Design review of an antibody Fv against human beta-parvin

The target was the calponin-homology (CH) domain of human beta-parvin: SVVKKSLITFVNKHLNKLNLEVTELETQFADGVYLVLLMGLLEDYFVPLHHFYLTPESFDQKVHNVSFAFELMLDGGLKKPKARPEDVVNLDLKSTLRVLYNLFTKYK

The starting Fv was: VH: QVQLVQSGAEVKKPGASVKVSCKASGYNITDYDMNWMRQAPGQGLEWMGWILAKLGYITYADKFQGRVTFTLDTSISTAYMELSRLRSDDTAVYYCARIYSRGPDDNDVKWGQGTLVTVSS VL: DVVMTQSPLSLPVTLGQPASISCRSSQSLLFIKGNSYLHWYLQKPGQSPQLLIYLASNRAWGVPDRFSGSGSGTDFTLKISRVEAEDVGVYYCMQTLHLPYTFGQGTKLEIK

Predicted starting complex, target first:
Amino acid sequence: SVVKKSLITFVNKHLNKLNLEVTELETQFADGVYLVLLMGLLEDYFVPLHHFYLTPESFDQKVHNVSFAFELMLDGGLKKPKARPEDVVNLDLKSTLRVLYNLFTKYK
Amino acid sequence: QVQLVQSGAEVKKPGASVKVSCKASGYNITDYDMNWMRQAPGQGLEWMGWILAKLGYITYADKFQGRVTFTLDTSISTAYMELSRLRSDDTAVYYCARIYSRGPDDNDVKWGQGTLVTVSS
Amino acid sequence: DVVMTQSPLSLPVTLGQPASISCRSSQSLLFIKGNSYLHWYLQKPGQSPQLLIYLASNRAWGVPDRFSGSGSGTDFTLKISRVEAEDVGVYYCMQTLHLPYTFGQGTKLEIK
């Protein structure tokens, strides 16, 4: 859809700086890594690597990553996301798109 | 035990290039950052940049942009720093270092022993 | 680039006396959850730098408790409560929140 294409363009504008590419919004944010890294890029810092799991191996580690990304969003002035971190990890597309759209409107 | 062992001292002429190796043991270098620093004789420390192999991400400090290249050969657990178009003020000890780990750990910092590169005519 | 400014740059100290080194950053090093990404290193003569203090105030493993760090945001201090001969060397502060990572100029501690 137009919204999905705009979100992909937006996230890649930033994530390409780290040599990362998103082609599918449905799955590529589920482990929280890209969300954490995206927040650092949007706020002009590189997230210290010890605050999250760069290669998460469990559901709990992925939830930790997404939860931490939400904390970064709150620190950056966004309202608390309505989605739960678990929803993003469980591939709930609506929850993932809502999170990304809120970032898009703030940082576009 | 985690170790970073660097290649030996080098003497180069202005205009040449140097490639310093940093062999890691005791861990998988793709899971961590690899930083390069240098220190001119009697001077302070200077961060040259890093490579994050897992992300394919490389950052060079602006001062070195265009002259330095970081690479990894994961098959032999070795990082490389190559500095080109050497000048006399590139004379320094060059260090590799792992500064962060995946996950919370305050003791993951490891530095190589340093490699003296001397640039003289 | 974040500029890290140390004071003093030369610090002669009598054995057994306290020493204090300040470090100021041009930008805040305070990150979410209250940690400041400022670290202290000691480089003893002829050696690689060794980590003393991480995240402003945490002693690295094996570092004697006569070393302490304090500060938050932009102003940081390293203290040595009683200087020993083995403490001779150059002390550097380093920030790791903003790229490029940057070091202070160094403080050379000597026994007078």

The site centered on the target's stretch from Y45 to E57, where the nonpolar F46, P48, L49 and L54 lay among the polar H50, H51 and T55. It also took in L18 to L20 and the helical residues F68, L72 and D75. At the start, CDR-H2 met F46, T55 and the region around L18, CDR-H3 lay against P48 to H50, CDR-L1 reached from P48 to the helix, and CDR-L3 touched F46 and P48.

Binder residues carry a VH or VL prefix, those without one belong to the target, and numbering is sequential along each chain. Each variant was made from, and compared with, the parent, meaning the best design at that point. All structures and effects on binding were computed, and none was tested experimentally.

The first variant combined VH G56Y in CDR-H2 with VH P104Y in CDR-H3, and its predicted hold on the target was far looser. VH G56 had made a backbone hydrogen bond to N19, while VH P104 had only grazed H50. With both tyrosines present, the Fv could not be placed reliably. Glycine and proline have unusual backbone preferences, so either swap may have distorted its loop. Neither was kept.

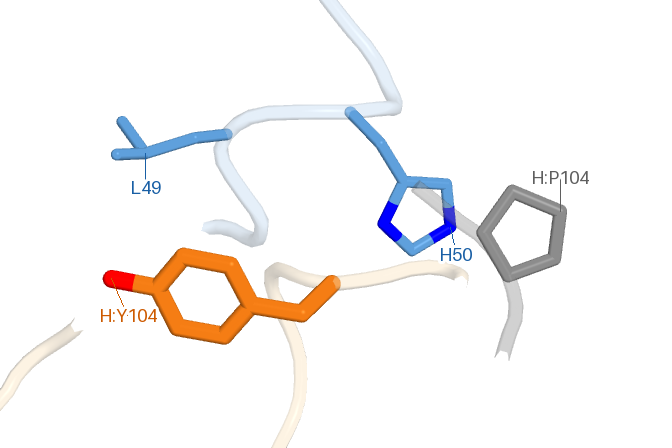
VH P104Y near target L49 and H50, with the old side chain in gray, the new one in orange and target residues in blue. Throughout, dashed lines are the polar contacts of just the one model drawn; only those that persist from model to model count as bonds in the text.

Following VL N35T in CDR-L1 and VL L97W in CDR-L3, the complex showed essentially unchanged predicted binding. The threonine rested against H51, which the asparagine had only brushed, and the tryptophan met P48 as the leucine had. Elsewhere, gains such as a backbone hydrogen bond from VH D31 to T55 came with losses such as VH L52 against F46. These may have offset each other, and the parent stayed.

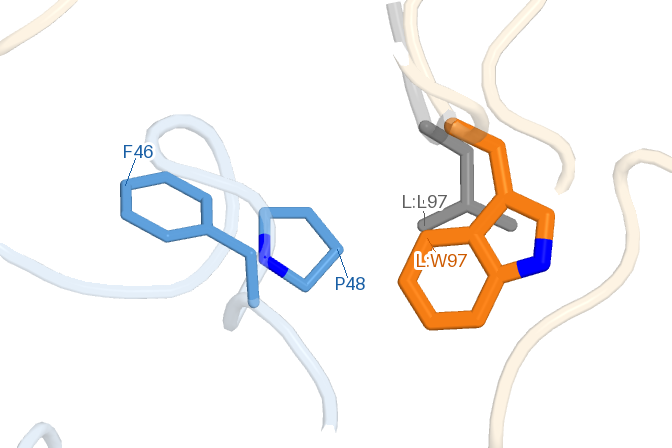
VL L97W beside target F46 and P48.

When VL T96W was put into CDR-L3, predicted affinity held about level. The threonine had scarcely reached P48, whereas the larger tryptophan lay against H50. VH Y100 gained a hydrogen bond to the backbone of L54, but VL Y37 lost its own to H50 and VL F31 left H51. The added bulk seemed to trade one set of contacts for another, and it was not carried forward.

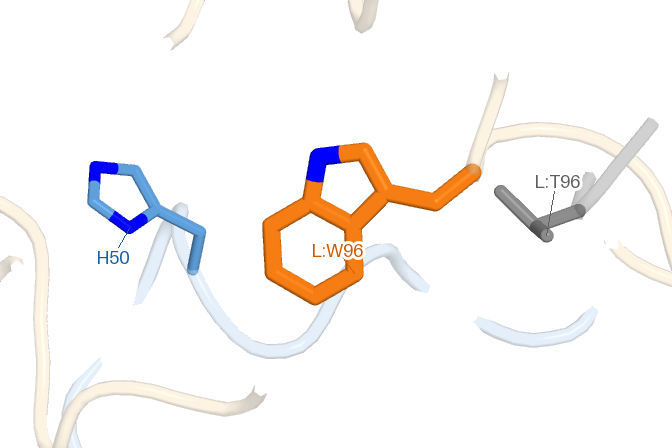
VL T96W beside target H50.

The next swap was VL F31R in CDR-L1, and the modeled hold became far looser. The phenylalanine had nestled among Y45, P48, H51, F68 and L72, bridging the central stretch and the helix. No dependable arrangement of the complex emerged with arginine. A flexible, charged side chain was probably a poor replacement for a ring in these largely nonpolar surroundings, and the parent was retained.

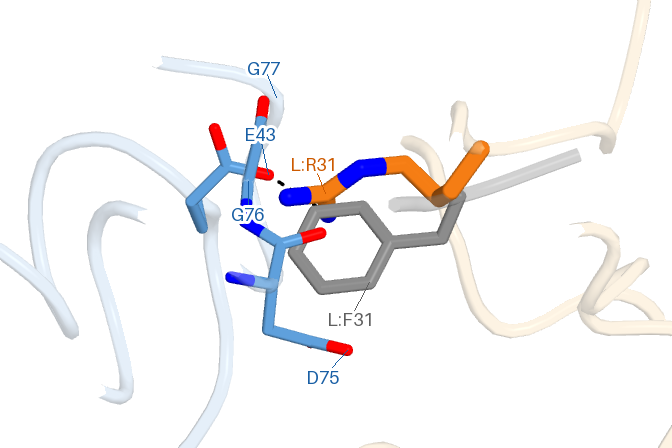
VL F31R with target E43, D75, G76 and G77, the parent overlaid on the variant's pose.

Following VL G34D in CDR-L1, computed binding was about the same. The glycine had made no consistent contact, while the aspartate lay against H51 and hydrogen-bonded to it. Across the interface, VH L55 exchanged L37 and L54 for F46, and VH Y57 lost L18. The new hydrogen bond thus came with no net benefit, and the glycine stayed.

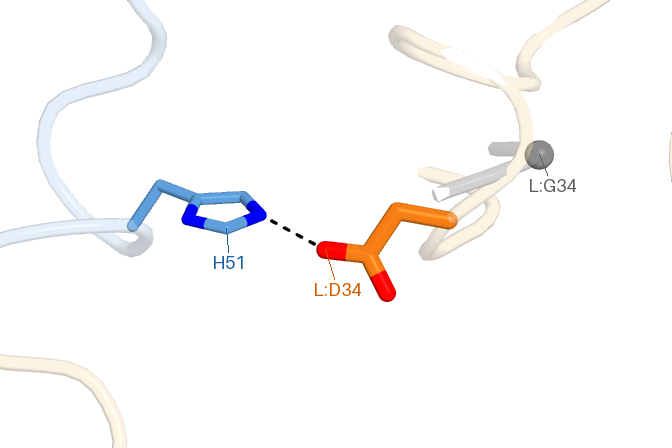
VL G34D beside target H51.

When VL F31V went into the binder, predicted affinity fell steeply. The ring's contacts with Y45, P48, H51, F68 and L72 gave way to a complex too uncertain to interpret. Valine is nonpolar but short and branched. Taken with the arginine result, this suggested that the position needed the size and flat shape of the ring as well as its nonpolar character. The swap was dropped.

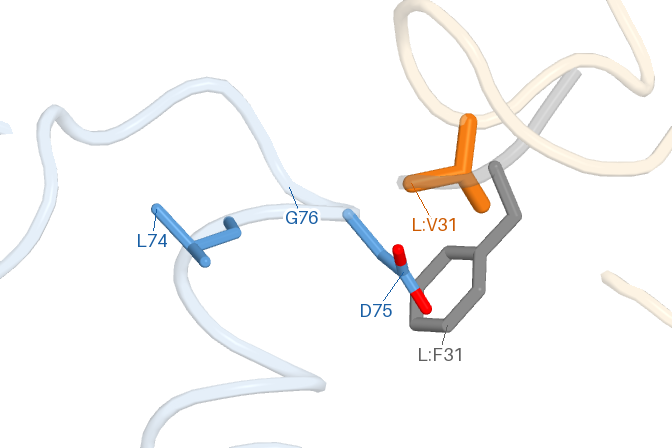
VL F31V with target L74, D75 and G76, the parent overlaid on the variant's pose.

Another variant paired VH R102I in CDR-H3 with VL I32L in CDR-L1, and the predicted hold was tighter. The arginine had skimmed Y53, T55 and E57, while its replacement found no regular partner. VL L32 kept the contacts with F68, L72 and D75 but not E71, and the salt bridge from VL K33 to E71 disappeared. Leucine may have suited the helix better, but the contacts did not explain the gain. This variant became the parent.

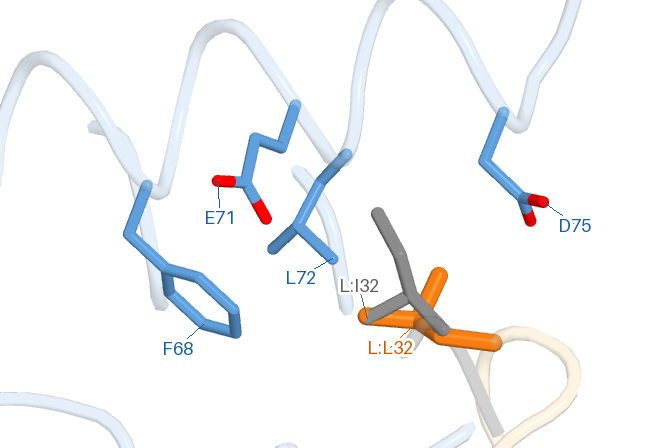
VL I32L among target F68, E71, L72 and D75.

Following VH L55K in CDR-H2 and VL H98Q in CDR-L3, modeled binding was severely impaired. VH L55 had leaned on L54, and VL H98 had made only glancing contact with D44. The variant had no trustworthy placement on the target. Putting a charge into a leucine-to-leucine contact was a plausible cause, although the swaps were not tested separately. Both were discarded.

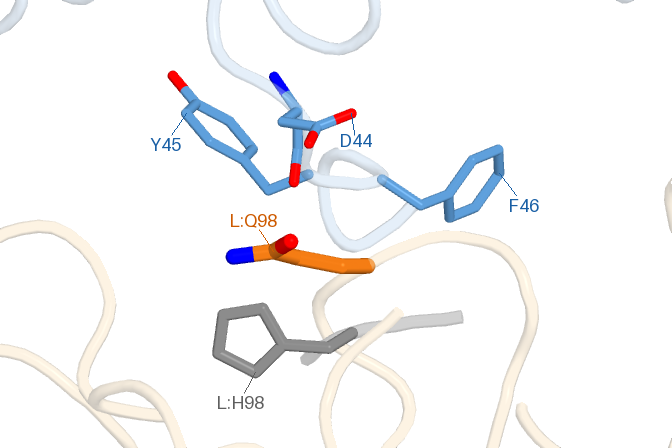
VL H98Q near target D44, Y45 and F46.

When VH I102R restored the arginine and VL L30Q was added in CDR-L1, predicted affinity rose. Neither position contacted the target consistently before or after, so the interface offered no explanation. The result did show that isoleucine at VH 102 was not needed to improve on the start. This variant became the parent, carrying VL L30Q and VL I32L.

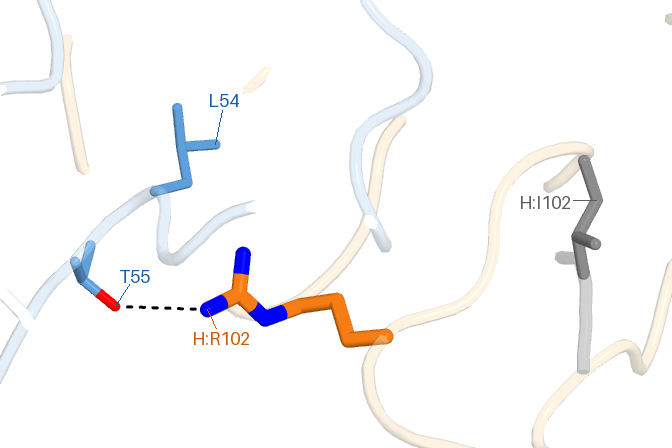
VH I102R near target L54 and T55.

The swap VL G34S came next, and the expected hold was looser. Like the earlier aspartate, serine formed a hydrogen bond to H51 that glycine had lacked. This time the Fv shifted: VL F31 lost F68, VL L32 lost L72, and VH D31 gained contact with T55 but approached the like-charged E57. Lost packing on the helix may have outweighed the gains. Neither variant that reached H51 from here had helped, and the glycine was kept.

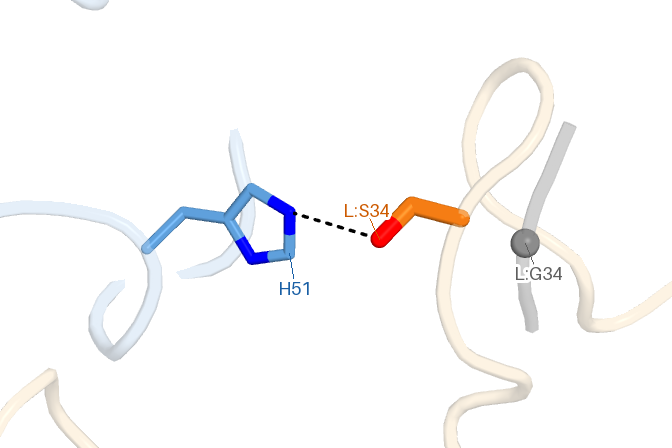
VL G34S beside target H51.

Following VH D33I in CDR-H1, the complex showed improved predicted binding. The aspartate had had no stable partner, whereas the isoleucine settled against L49, and VH P104 gained contact with H50. Replacing a charge with a nonpolar side chain next to a target leucine probably made that patch easier to bury. The swap joined the parent.

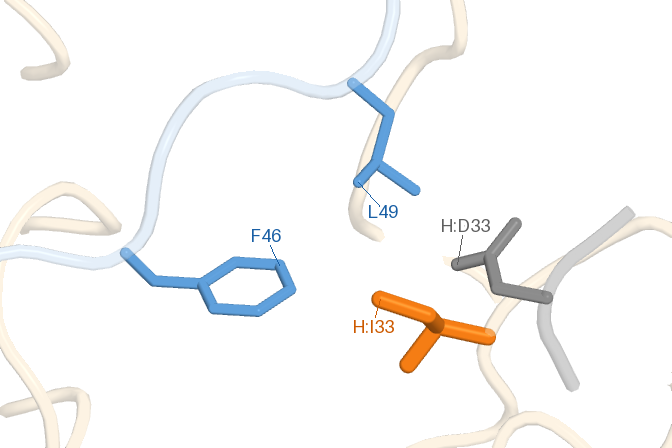
VH D33I beside target F46 and L49.

When VL Y101L was put into CDR-L3, computed affinity fell. The tyrosine had touched F46 only lightly, and the leucine made no lasting contact. The Fv moved, bringing VH Y57 against L18 and F46 while taking VH P104 off H50 and VL F31 off L72. The tyrosine may therefore have helped orient the binder more than its light contact implied, and it was retained.

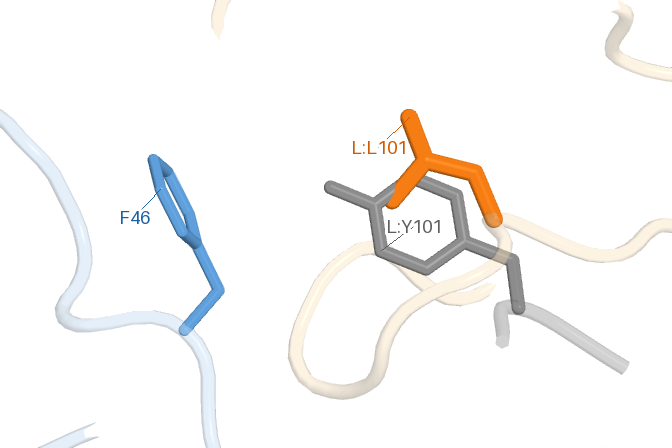
VL Y101L near target F46.

With the swap VH I99L in CDR-H3, the predicted hold was tighter. Neither side chain engaged the target steadily, but VH R102 gained a hydrogen bond to T55 and VH Y57 came against L18. The effect was presumably indirect, with different branching near the base of the loop adjusting how its other residues were presented. This variant became the parent.

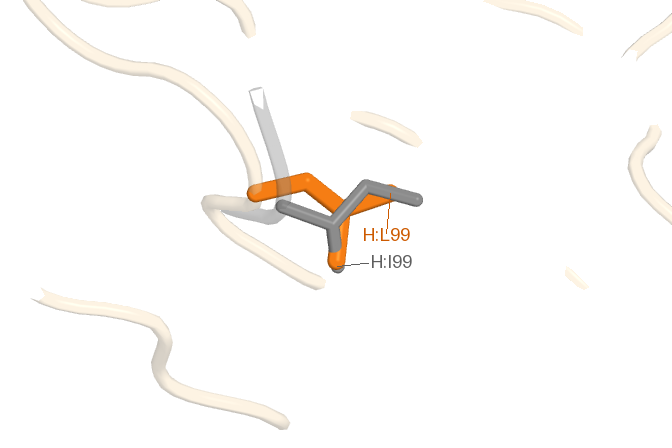
VH I99L, with no target residue near enough to be drawn.

Following VH R102G and the reversion VL Q30L, modeled binding was slightly impaired. In this parent the arginine had hydrogen-bonded to T55 and formed a salt bridge with E57, whereas glycine merely brushed F52 and Y53. VH I33 lost L49, and VH P104 exchanged H51 and F52 for H64. VL 30 had no consistent contact in either form. Losing the arginine's polar contacts was a reasonable explanation, though the reversion could have contributed. The parent stood.

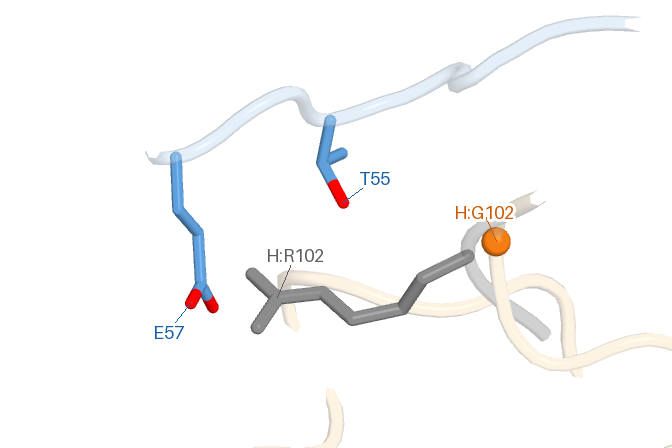
VH R102G near target T55 and E57.

When VH L52N in CDR-H2 and VH D106T in CDR-H3 went in together, predicted affinity fell sharply. The leucine had packed against L54 and T55, and the aspartate had made a backbone hydrogen bond to H50. Their replacements hardly reached those partners. VH I33 and VH W50 also lost L49, and new contacts from VH L55 and VH Y57 apparently did not compensate. Either swap could have been responsible, and neither was kept.

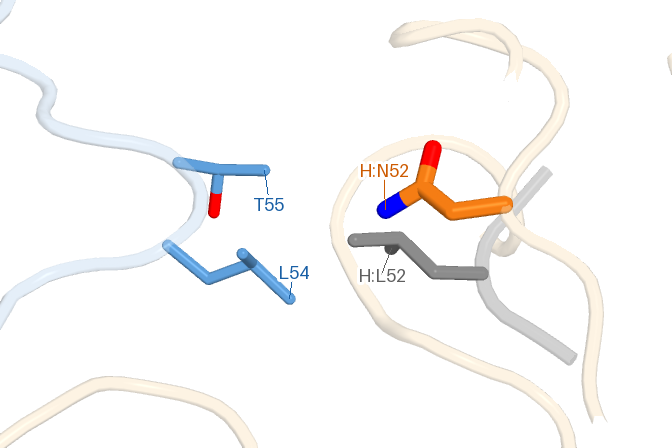
VH L52N beside target L54 and T55.

The best design overall carried VH D33I, VH I99L, VL L30Q and VL I32L. It was predicted to bind far better than the start, with moderate confidence in the modeled interface.

Its sequence was: VH: QVQLVQSGAEVKKPGASVKVSCKASGYNITDYIMNWMRQAPGQGLEWMGWILAKLGYITYADKFQGRVTFTLDTSISTAYMELSRLRSDDTAVYYCARLYSRGPDDNDVKWGQGTLVTVSS VL: DVVMTQSPLSLPVTLGQPASISCRSSQSLQFLKGNSYLHWYLQKPGQSPQLLIYLASNRAWGVPDRFSGSGSGTDFTLKISRVEAEDVGVYYCMQTLHLPYTFGQGTKLEIK

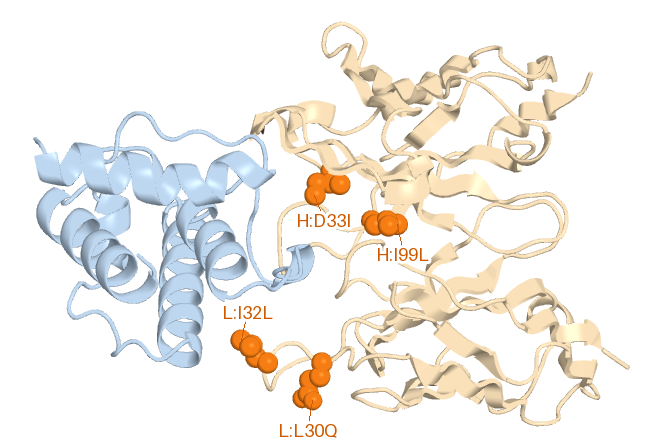
The whole final complex, with the target in pale blue, the binder in pale orange and side chains that differ from the start as orange spheres.

The predictions favored nonpolar cover over the target's central stretch. The clearest requirement was the aromatic ring of VL F31 among Y45, P48, H51, F68 and L72. Aliphatic side chains at VH 33 and VH 52 covered L49 and L54, while VH W50, VL L99 and VL Y101 met F46, and VL Y37 and VL L97 met P48. Polar support came from VH R102 at T55 and E57, and from backbone hydrogen bonds linking VH P104 and VH D106 to H50. Leucine at VH 99 and the pairing of VL Q30 with VL L32 were also favored, although none of them held a steady target contact in the final model.

The predictions argued against arginine or valine at VL 31, leucine at VL 101 and serine at VL 34, and gave no reward to the variants with tryptophan in CDR-L3. On the less direct evidence of paired swaps, they also favored keeping VH G56 and VH P104, leaving VH D106 and VL H98 alone, and avoiding polar or charged replacements for VH L52 and VH L55.